# A minibinder against PemK, one step at a time

The starting design is an 80-residue minibinder that sets a group of β-strands and their loops against the bacterial growth inhibitor PemK. Every structure and effect on binding described here is a computed prediction, presumably a reasonable guess but not a measurement.

Target sequence: MRRGDLVTIAGRIGGDYEGKPRPAVIIQSDDFPETDSVTVSPLTSVDADAPLLRLRIDPTPTNNLRHTSWVMIDKIATVRRVNIGQAFGRLDDAELVQLNRALPVFLGLAG

Starting binder: VLYEEDGGILALEFDVEDKSDSTADFLIDFFIKEGGFTLQPDDDKNGISLKNKKYELYIMFFNRPNGGSYYIALQPREDN

This is the structural model for those sequences.
């Protein structure tokens, strides 16, 4: 399990009380492998017109998505490791560069 | 693989050697007919949602080189 892995999440992610599982990307640094919970950003297949809050990811042989999806930059959440399913795919280097640009902007760390 | 998640969620993950949707269609039909589930409308294409009086069920299917990988989550309904 590494930063950039796409995983299934059982149950609720963040403040979503509906309890809907969804795919998510691990955004937590590999330097913290022993935490009880892992920080992730969930994916949606619903296209919202919010380019600073949604990172578009098209299906590739590396990420194994079946549908164009968007990483929800503003929905950062922690999930207990026991609720993280199998890593089904991984973001490529270009997608990771875009993720690394979007997160600090959203968090107010870009400066 | 079958495991219990935190919060009472039961999840099953498995691979199949079939790239078609026939396994997904079988699972959906099975849960409707045998579990009393009703398919829920959802504009998110990454998963299929079903509900009955007691449970919520989610089915996700991801690509593999020789077929696909299924993730199925069953959890109690909170609004019941």
């Amino acid at each position: 399990m590494r930063r950039g892995d796409l995983v299934t999440i059982a149950g609720r992610i963040g403040g979503d009380y509906e309890g809907k599982p969804r795919p998510a990307v691990i955004i937590q640094s590999d330097d913290f492998p022993e935490t009880d919970s892992v920080t992730v950003s969930p994916l949606t297949s619903v296209d919202a017109d919010a380019p600073l809050l949604r990172l578009r990811i098209d299906p590739t042989p590396t990420n194994n998505l079946r549908h164009t999806s968007w990483v929800m930059i503003d929905k950062i959440a922690t999930v207990r490791r026991v609720n993280i399913g199998q890593a089904f795919g991984r973001l490529d280097d270009a997608e990771l560069v875009q993720l690394n640009r979007a997160l600090p902007v959203f968090l107010g760390l870009a400066g | 693989v079958l495991y219990e998640e935190d919060g009472g969620i039961l999840a099953l993950e498995f691979d199949v050697e079939d790239k078609s949707d026939s396994t997904a269609d079988f699972l959906i039909d099975f849960f409707i007919k045998e579990g009393g589930f009703t398919l829920q409308p959802d504009d998110d294409k990454n998963g299929i949602s079903l509900k009955n009086k007691k449970y919520e069920l989610y089915i996700m299917f991801f690509n593999r080189p020789n077929g696909g990988s299924y993730y199925i989550a069953l959890q109690p309904r909170e609004d019941n």

The binder's fourth strand supplies much of the contact. Its Tyr58, Met60 and Phe62 cover a patch formed by target Thr8, Lys20, Pro21, Arg22 and Phe88, and its Asn63 pairs backbone to backbone with target Asn64. From the fifth strand, binder Tyr71 rests on target Thr8 and Ala10. In the loops, binder Asp21, Asp42 and Asp44 form salt bridges with target Arg66, Lys20 and Arg22, respectively.

## The Asp44 loop and the rim of the interface

Step 1 evaluates binder Asp44 to Tyr together with Lys45 to Leu, and the result is predicted to bind about as tightly as the starting design. The aspartate pairs with target Arg22 and hydrogen-bonds to Thr44 and Ser45, whereas tyrosine bonds only to the backbone of target Pro21. Leucine trades the lysine's contacts with target Ser45 and His67 for broader packing that includes Pro23 and Leu43. That packing may offset the lost polar bonds, though the two effects cannot be separated. Neither substitution is kept.

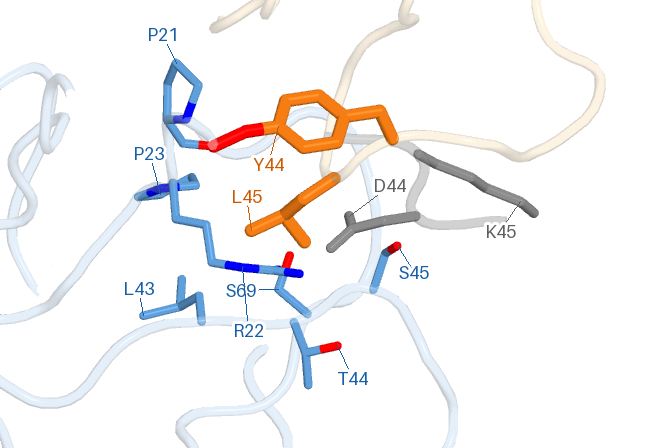
Binder Asp44 to Tyr and Lys45 to Leu, with old side chains in gray, new ones in orange, and target residues including Pro21, Arg22, Pro23 and Ser45 in blue. Throughout, dashed lines are the polar contacts of just the one model drawn; a bond that most other predictions lack is treated as absent in the text.

Step 2 tries binder Lys45 to Arg, and the predicted verdict is neutral. Like lysine, arginine lies against target His67, and the backbone hydrogen bond to target Ser45 survives, although the one to His67 goes. The two long, positive side chains seem to do much the same job, and lysine stays.

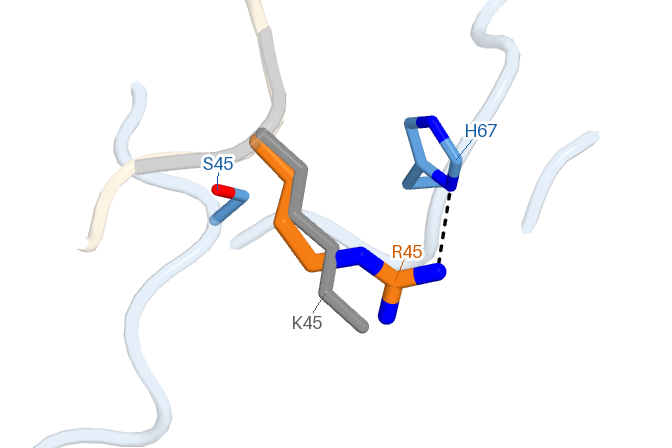
Binder Lys45 to Arg, beside target Ser45 and His67.

In step 3, the binder Asp6 to Tyr variant is expected to bind about as well as the starting design. Aspartate makes no lasting contact from this first-strand position, while the tyrosine ring reaches target Val82 and Asn83. An added contact need not bring an advantage, and this one is not adopted.

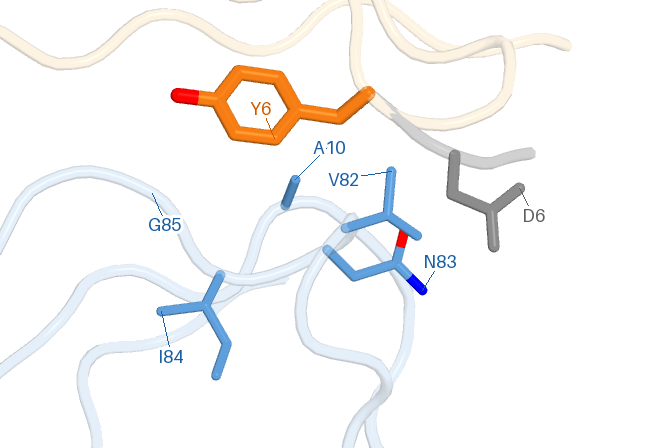
Binder Asp6 to Tyr near target Ala10, Val82 and Asn83, with the old binder laid onto the new pose.

Binder Glu78 to Gln is under evaluation in step 4, and modelled binding is about the same. The glutamate, in a loop near the binder's end, has no settled partner. The neutral amide lies against target Arg12 and hydrogen-bonds to it, but binder Asn63 loses its bond to target Arg66. These changes may cancel, and Glu78 remains.

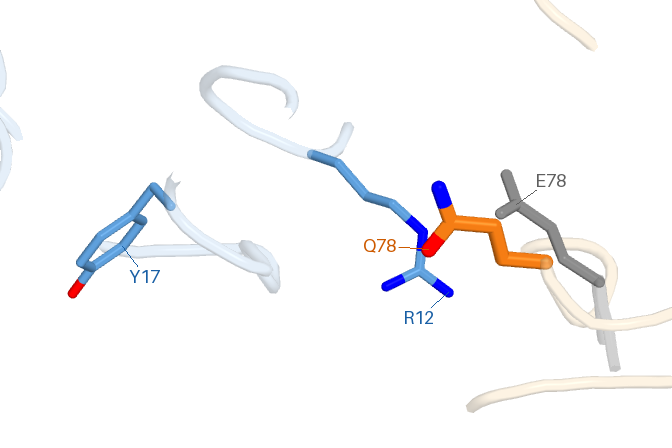
Binder Glu78 to Gln, with target Arg12 and Tyr17.

Step 5 tests binder Asp6 to Asn, with a neutral prediction. Neither side chain engages the target consistently, so removing the charge presumably has little to disturb. The starting design is still the best design so far.

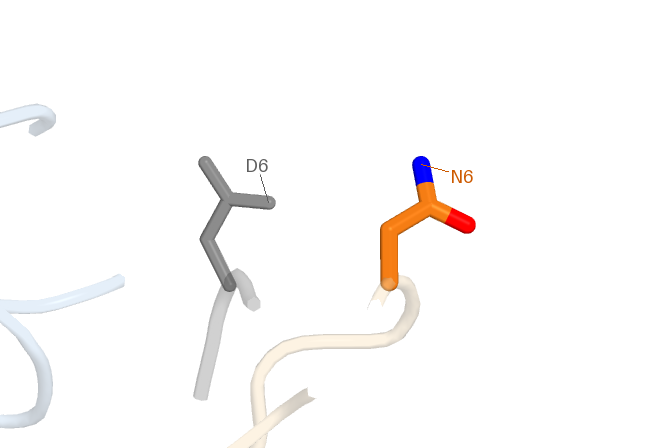
Binder Asp6 to Asn, with the old binder laid onto the new pose and no target residue near enough to draw.

The binder Asp44 to Thr variant of step 6 is expected to bind less tightly. It cannot be placed on the target with confidence, so its contacts are unknown. Threonine is uncharged and branches close to the backbone, and it cannot reproduce the aspartate's salt bridge with target Arg22. Since step 1 tolerates losing the aspartate, a reasonable inference is that the loss matters when nothing compensates for it. Asp44 is retained.

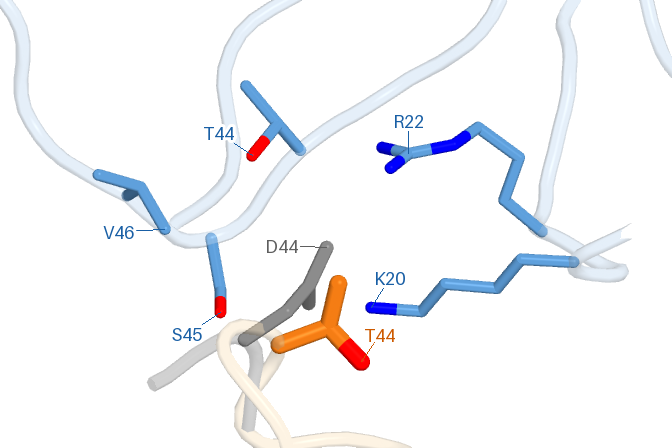
Binder Asp44 to Thr, laid onto the earlier design's pose near target Lys20, Arg22, Thr44 and Ser45.

## The strands facing target Thr8 and Val82 to Phe88

Step 7 evaluates binder Glu5 to Met, and the result is predicted to be a far tighter binder. Glutamate only grazes target Val82 and Asn83, whereas methionine settles against Asn83. Next door, binder Asp6 now touches and hydrogen-bonds to that same residue, while binder Asp44 loses its bond to the backbone of target Ser45. A flexible, nonpolar side chain probably suits this spot because it can lie against the target without the cost of stripping water from a charge. This becomes the best design so far.

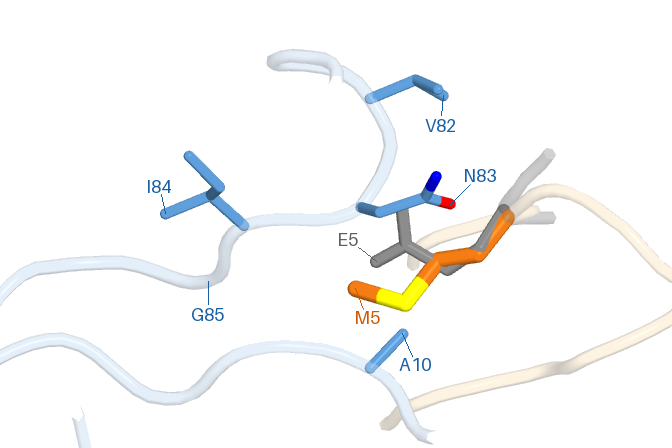
Binder Glu5 to Met, with target Ala10 and the stretch from Val82 to Gly85.

Step 8 tries binder Tyr71 to Leu, and the computed verdict is a large loss. In the Met5 design, the tyrosine spans target Thr8 and Pro21, but leucine reaches only Pro21. Binder Glu13 also lets go of target Gly85 and Gln86, and new contacts elsewhere, such as binder Met5 with target Ala10, do not make up the difference. The long, flat ring seems to fill a space that a shorter, branched side chain cannot, so Tyr71 stays.

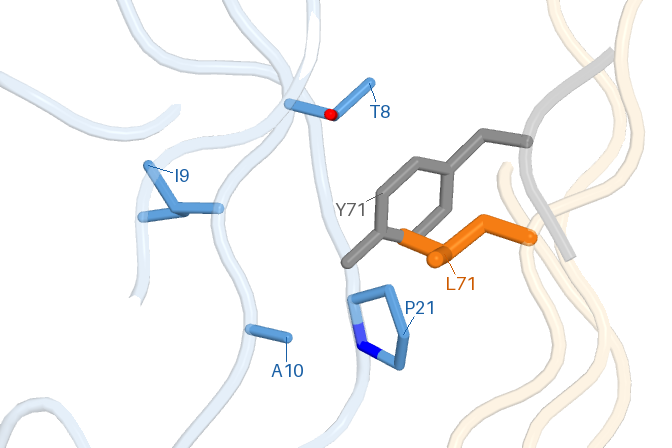
Binder Tyr71 to Leu, among target Thr8, Ile9, Ala10 and Pro21.

In step 9, the binder Arg64 to Gln variant is expected to match the best design so far. Both residues hydrogen-bond to the backbone of target Phe88, but only arginine also leans on that residue. The extra packing and the positive charge appear dispensable, though with no gain the substitution is set aside.

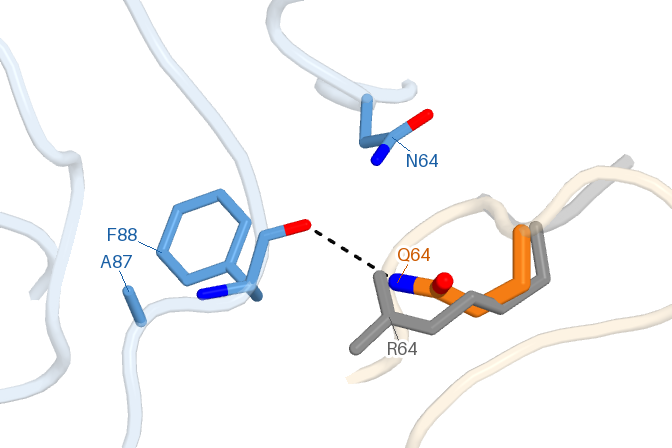
Binder Arg64 to Gln, near target Asn64, Ala87 and Phe88.

Binder Glu13 to Asp is examined in step 10, and predicted binding is tighter. From the second strand, glutamate touches target Gly85 and Gln86 and bonds to the Gln86 backbone, while the shorter aspartate simply rests against Gln86. Binder Tyr3 now meets target Gly85 and binder Met5 reaches target Ala10, although some contacts with target Pro23 and Thr44 lapse. Shortening the side chain while keeping its charge may let the first strand sit closer. Asp13 is carried forward with Met5.

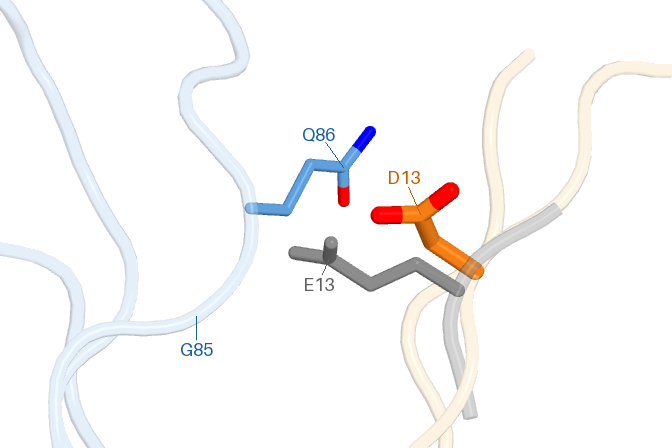
Binder Glu13 to Asp, beside target Gly85 and Gln86.

## The target's Lys20 and Arg66 loops and the surface around them

Step 11 combines binder Val1 to Asn with Gly47 to Ile, and the variant is expected to bind more tightly than the best design so far. Position 1 has no stable target contact before or after. At position 47, isoleucine lies against target Lys20 and Arg22, where glycine offers nothing, and the long carbon stems of such charged residues make good nonpolar partners. Binder Asp44 regains hydrogen bonds to target Thr44 and the Ser45 backbone but loses a salt bridge to Lys20, and the backbone of binder Lys19 now bonds to target Arg66. The direct new packing comes from Ile47, but neither substitution is tested alone, so the credit belongs to the pair. Both are kept.

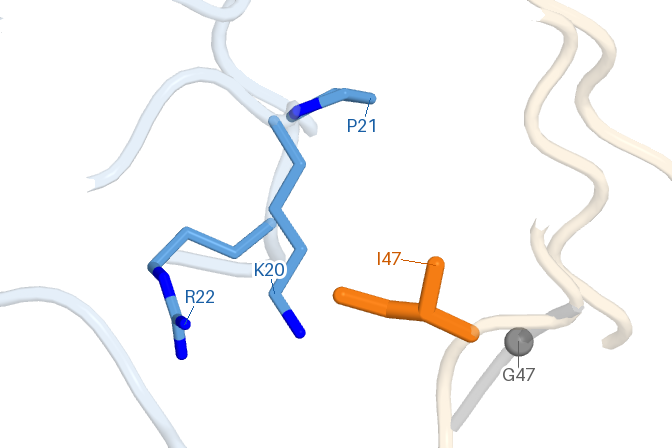
Binder Gly47 to Ile, with target Lys20, Pro21 and Arg22.

Step 12 tests binder Phe61 to Tyr, and the prediction is a loss. Either ring lies against target Arg66. With tyrosine, binder Lys19 loses its bond to that arginine, and binder Asp13 and Met60 lose touch with target Gln86 and Pro23, respectively, while the first strand gains bonds to Gln86. The added hydroxyl may shift the fit, but the contacts give no clear cause. Phe61 stays.

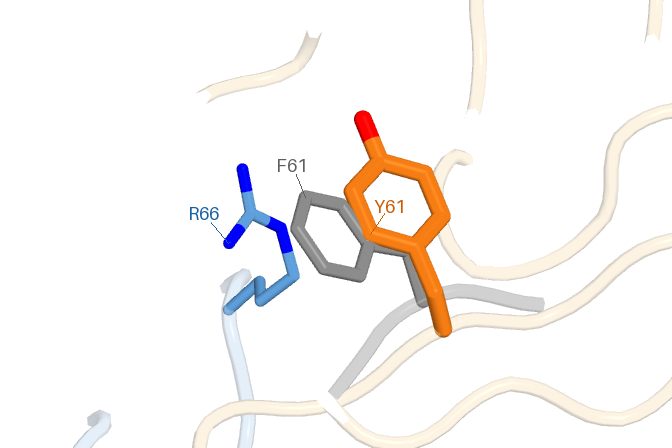
Binder Phe61 to Tyr, next to target Arg66.

In step 13, the binder Met5 to Ala variant is expected to bind less tightly. Methionine spans target Ala10 and Asn83, while alanine touches only Asn83, and the salt bridge from binder Glu56 to target Arg12 also disappears. Read alongside step 7, this suggests that position 5 needs reach as well as nonpolar character. Methionine is retained.

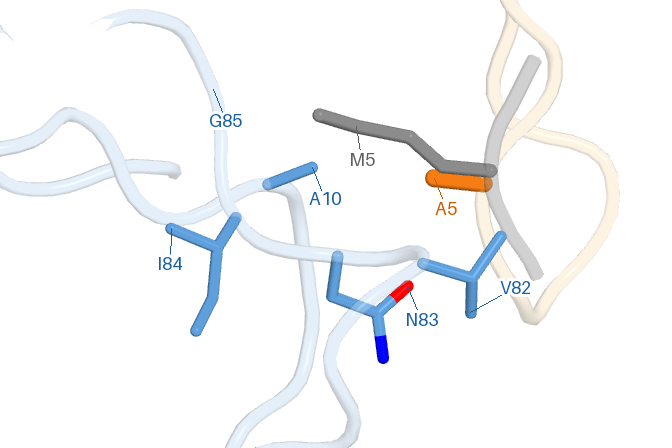
Binder Met5 to Ala, with target Ala10 and Val82 through Gly85.

Step 14 evaluates binder Ile9 to Leu together with Asn63 to Thr, giving a far looser binder in the prediction. Isoleucine only brushes target Ala10 and Gly11, and leucine sits more firmly on Ala10. Threonine preserves the backbone pairing with target Asn64 and the bond to Arg66, but lacks the asparagine's packing on Asn64 and its bond to the backbone of target Leu65. Binder Tyr3, Met5 and Asp13 lose contacts too. The missing amide could be responsible, as could the loss of a strand-favoring isoleucine, and this step cannot tell them apart. Both substitutions are dropped.

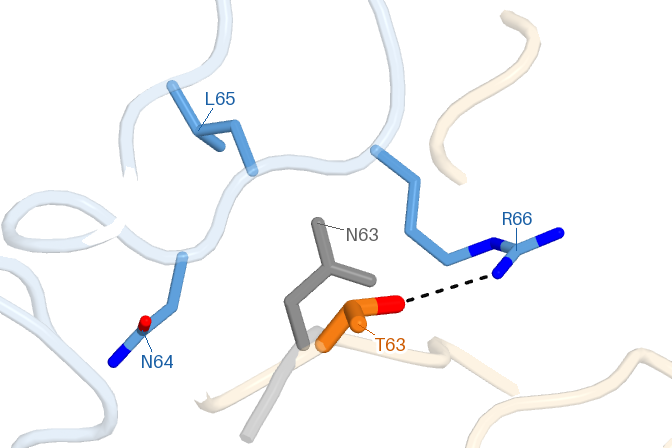
Binder Asn63 to Thr, alongside target Asn64, Leu65 and Arg66.

Step 15 tries binder Lys19 to Thr, and the computed verdict is neutral. This loop residue bonds to target Arg66 through its backbone, which threonine does equally well. That probably explains why the side chain matters little, and Lys19 is left in place.

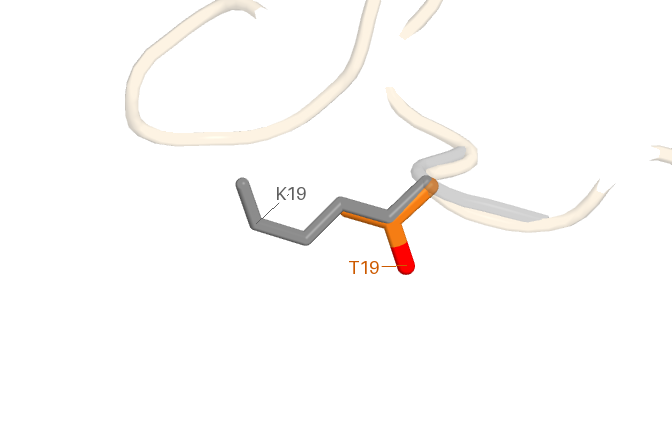
Binder Lys19 to Thr, with no target residue close enough to be drawn.

The binder Lys45 to Val variant of step 16 is expected to bind about as well as the best design so far. Valine still touches target His67 and keeps the backbone bond to Ser45, though not the one to His67. Together with step 2, this suggests that neither length nor charge is critical here. Valine is not adopted.

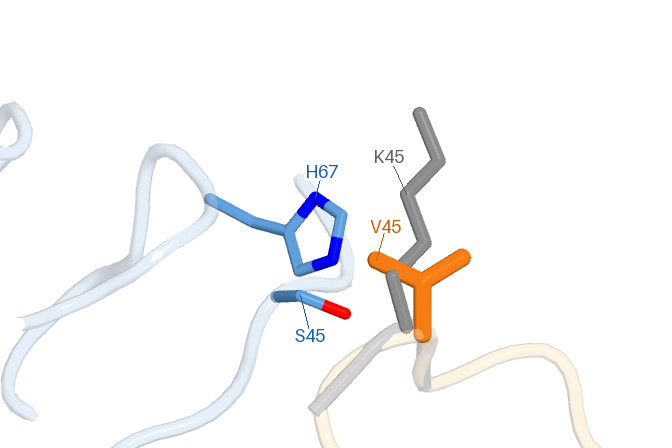
Binder Lys45 to Val, beside target Ser45 and His67.

Step 17 examines binder Phe61 to Tyr with Arg64 to Asn, and modelled binding is looser. Tyrosine still rests on target Arg66, but asparagine gives up the bond to the backbone of target Phe88 and merely skims target Asn64. Because Tyr61 alone is already unfavorable in step 12, the loss cannot be pinned on the asparagine. Neither is carried forward.

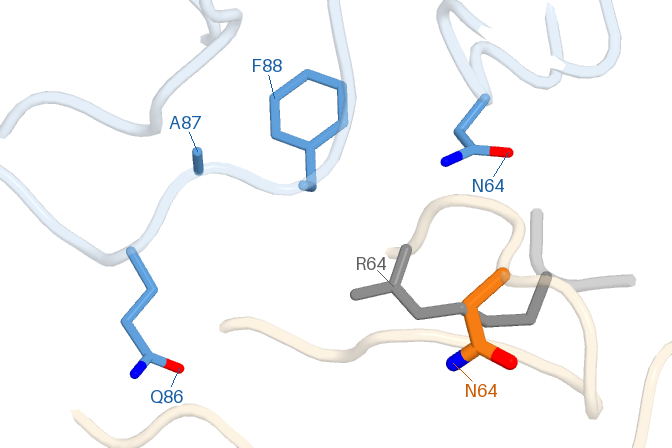
Binder Arg64 to Asn, near target Asn64, Gln86, Ala87 and Phe88.

Step 18 tests binder Phe61 to Arg, with a neutral prediction. Arginine lies against target Arg66 as the ring does, despite bringing like charges together, and binder Lys19 and Asn63 lose their bonds to that residue. Flat guanidinium groups can stack on one another, which may help, but the contacts do not explain why arginine is tolerated when tyrosine is not. Phe61 remains.

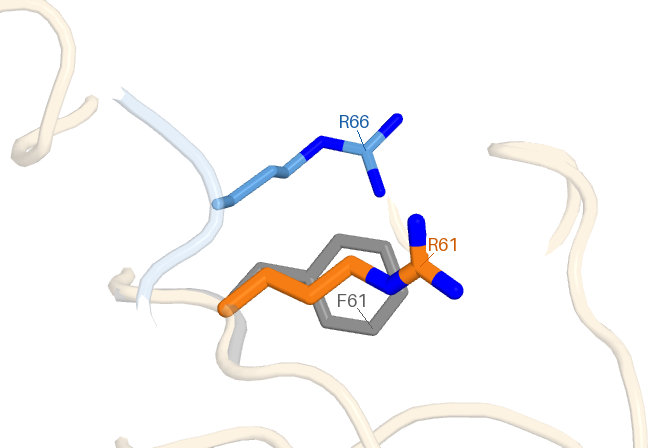
Binder Phe61 to Arg, next to target Arg66.

## The first strand beside target Arg80

Step 19 returns to binder Asp6 to Asn, and the variant is expected to bind about as well as the best design so far. Unlike in step 5, the aspartate is now engaged, with a salt bridge to target Arg80 as well as packing and hydrogen bonds to Asn83. Asparagine preserves the Asn83 contacts and loses the salt bridge, which suggests that this charge pair adds little. Asp6 stays.

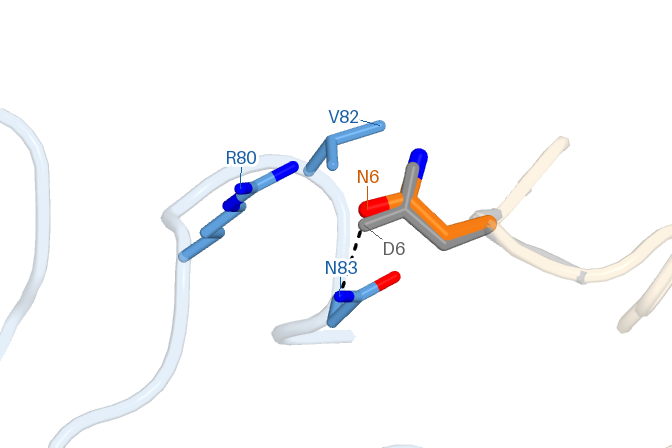
Binder Asp6 to Asn, with target Arg80, Val82 and Asn83.

## The interface as a whole

The best design overall is the one from step 11, carrying Val1 to Asn, Glu5 to Met, Glu13 to Asp and Gly47 to Ile. It is predicted to bind far better than the starting design, and its interface is modelled with confidence.

Final binder: NLYEMDGGILALDFDVEDKSDSTADFLIDFFIKEGGFTLQPDDDKNIISLKNKKYELYIMFFNRPNGGSYYIALQPREDN

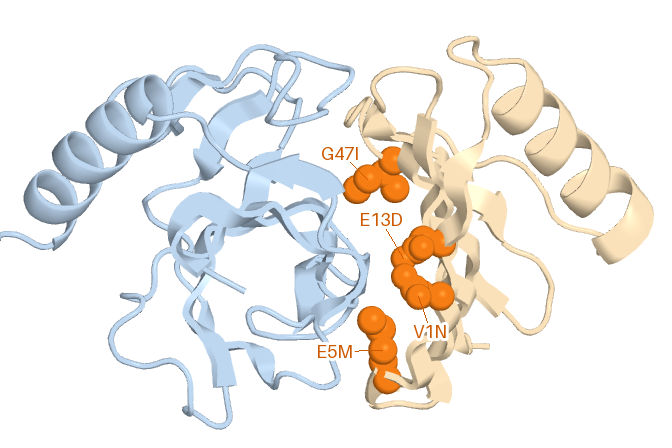
The whole final complex, with the target in pale blue, the binder in pale orange and the side chains that differ from the start as orange spheres.

Against PemK, the predictions favor a nonpolar, largely aromatic center, with binder Tyr58, Met60, Phe62 and Tyr71 covering the surface around target Thr8 and Pro21. Of these only Tyr71 is varied, and it is strongly preferred to leucine. Along target Asn83 to Gln86, they favor a long nonpolar side chain at binder position 5, rather than glutamate or alanine, and the shorter acid at 13.

Around that center, they favor binder Asp44 facing target Arg22, Thr44 and Ser45, and binder Ile47, tested only with Asn1, against target Lys20 and Arg22. At the target's Asn64 to Arg66 loop, they support keeping binder Asn63, with phenylalanine or arginine at 61. They argue against tyrosine at 61, threonine at 44, and Leu9 combined with Thr63. Binder positions 6, 19, 45 and 78 accept the alternatives tried, as does 64 with glutamine, so these are where the predictions leave the most freedom.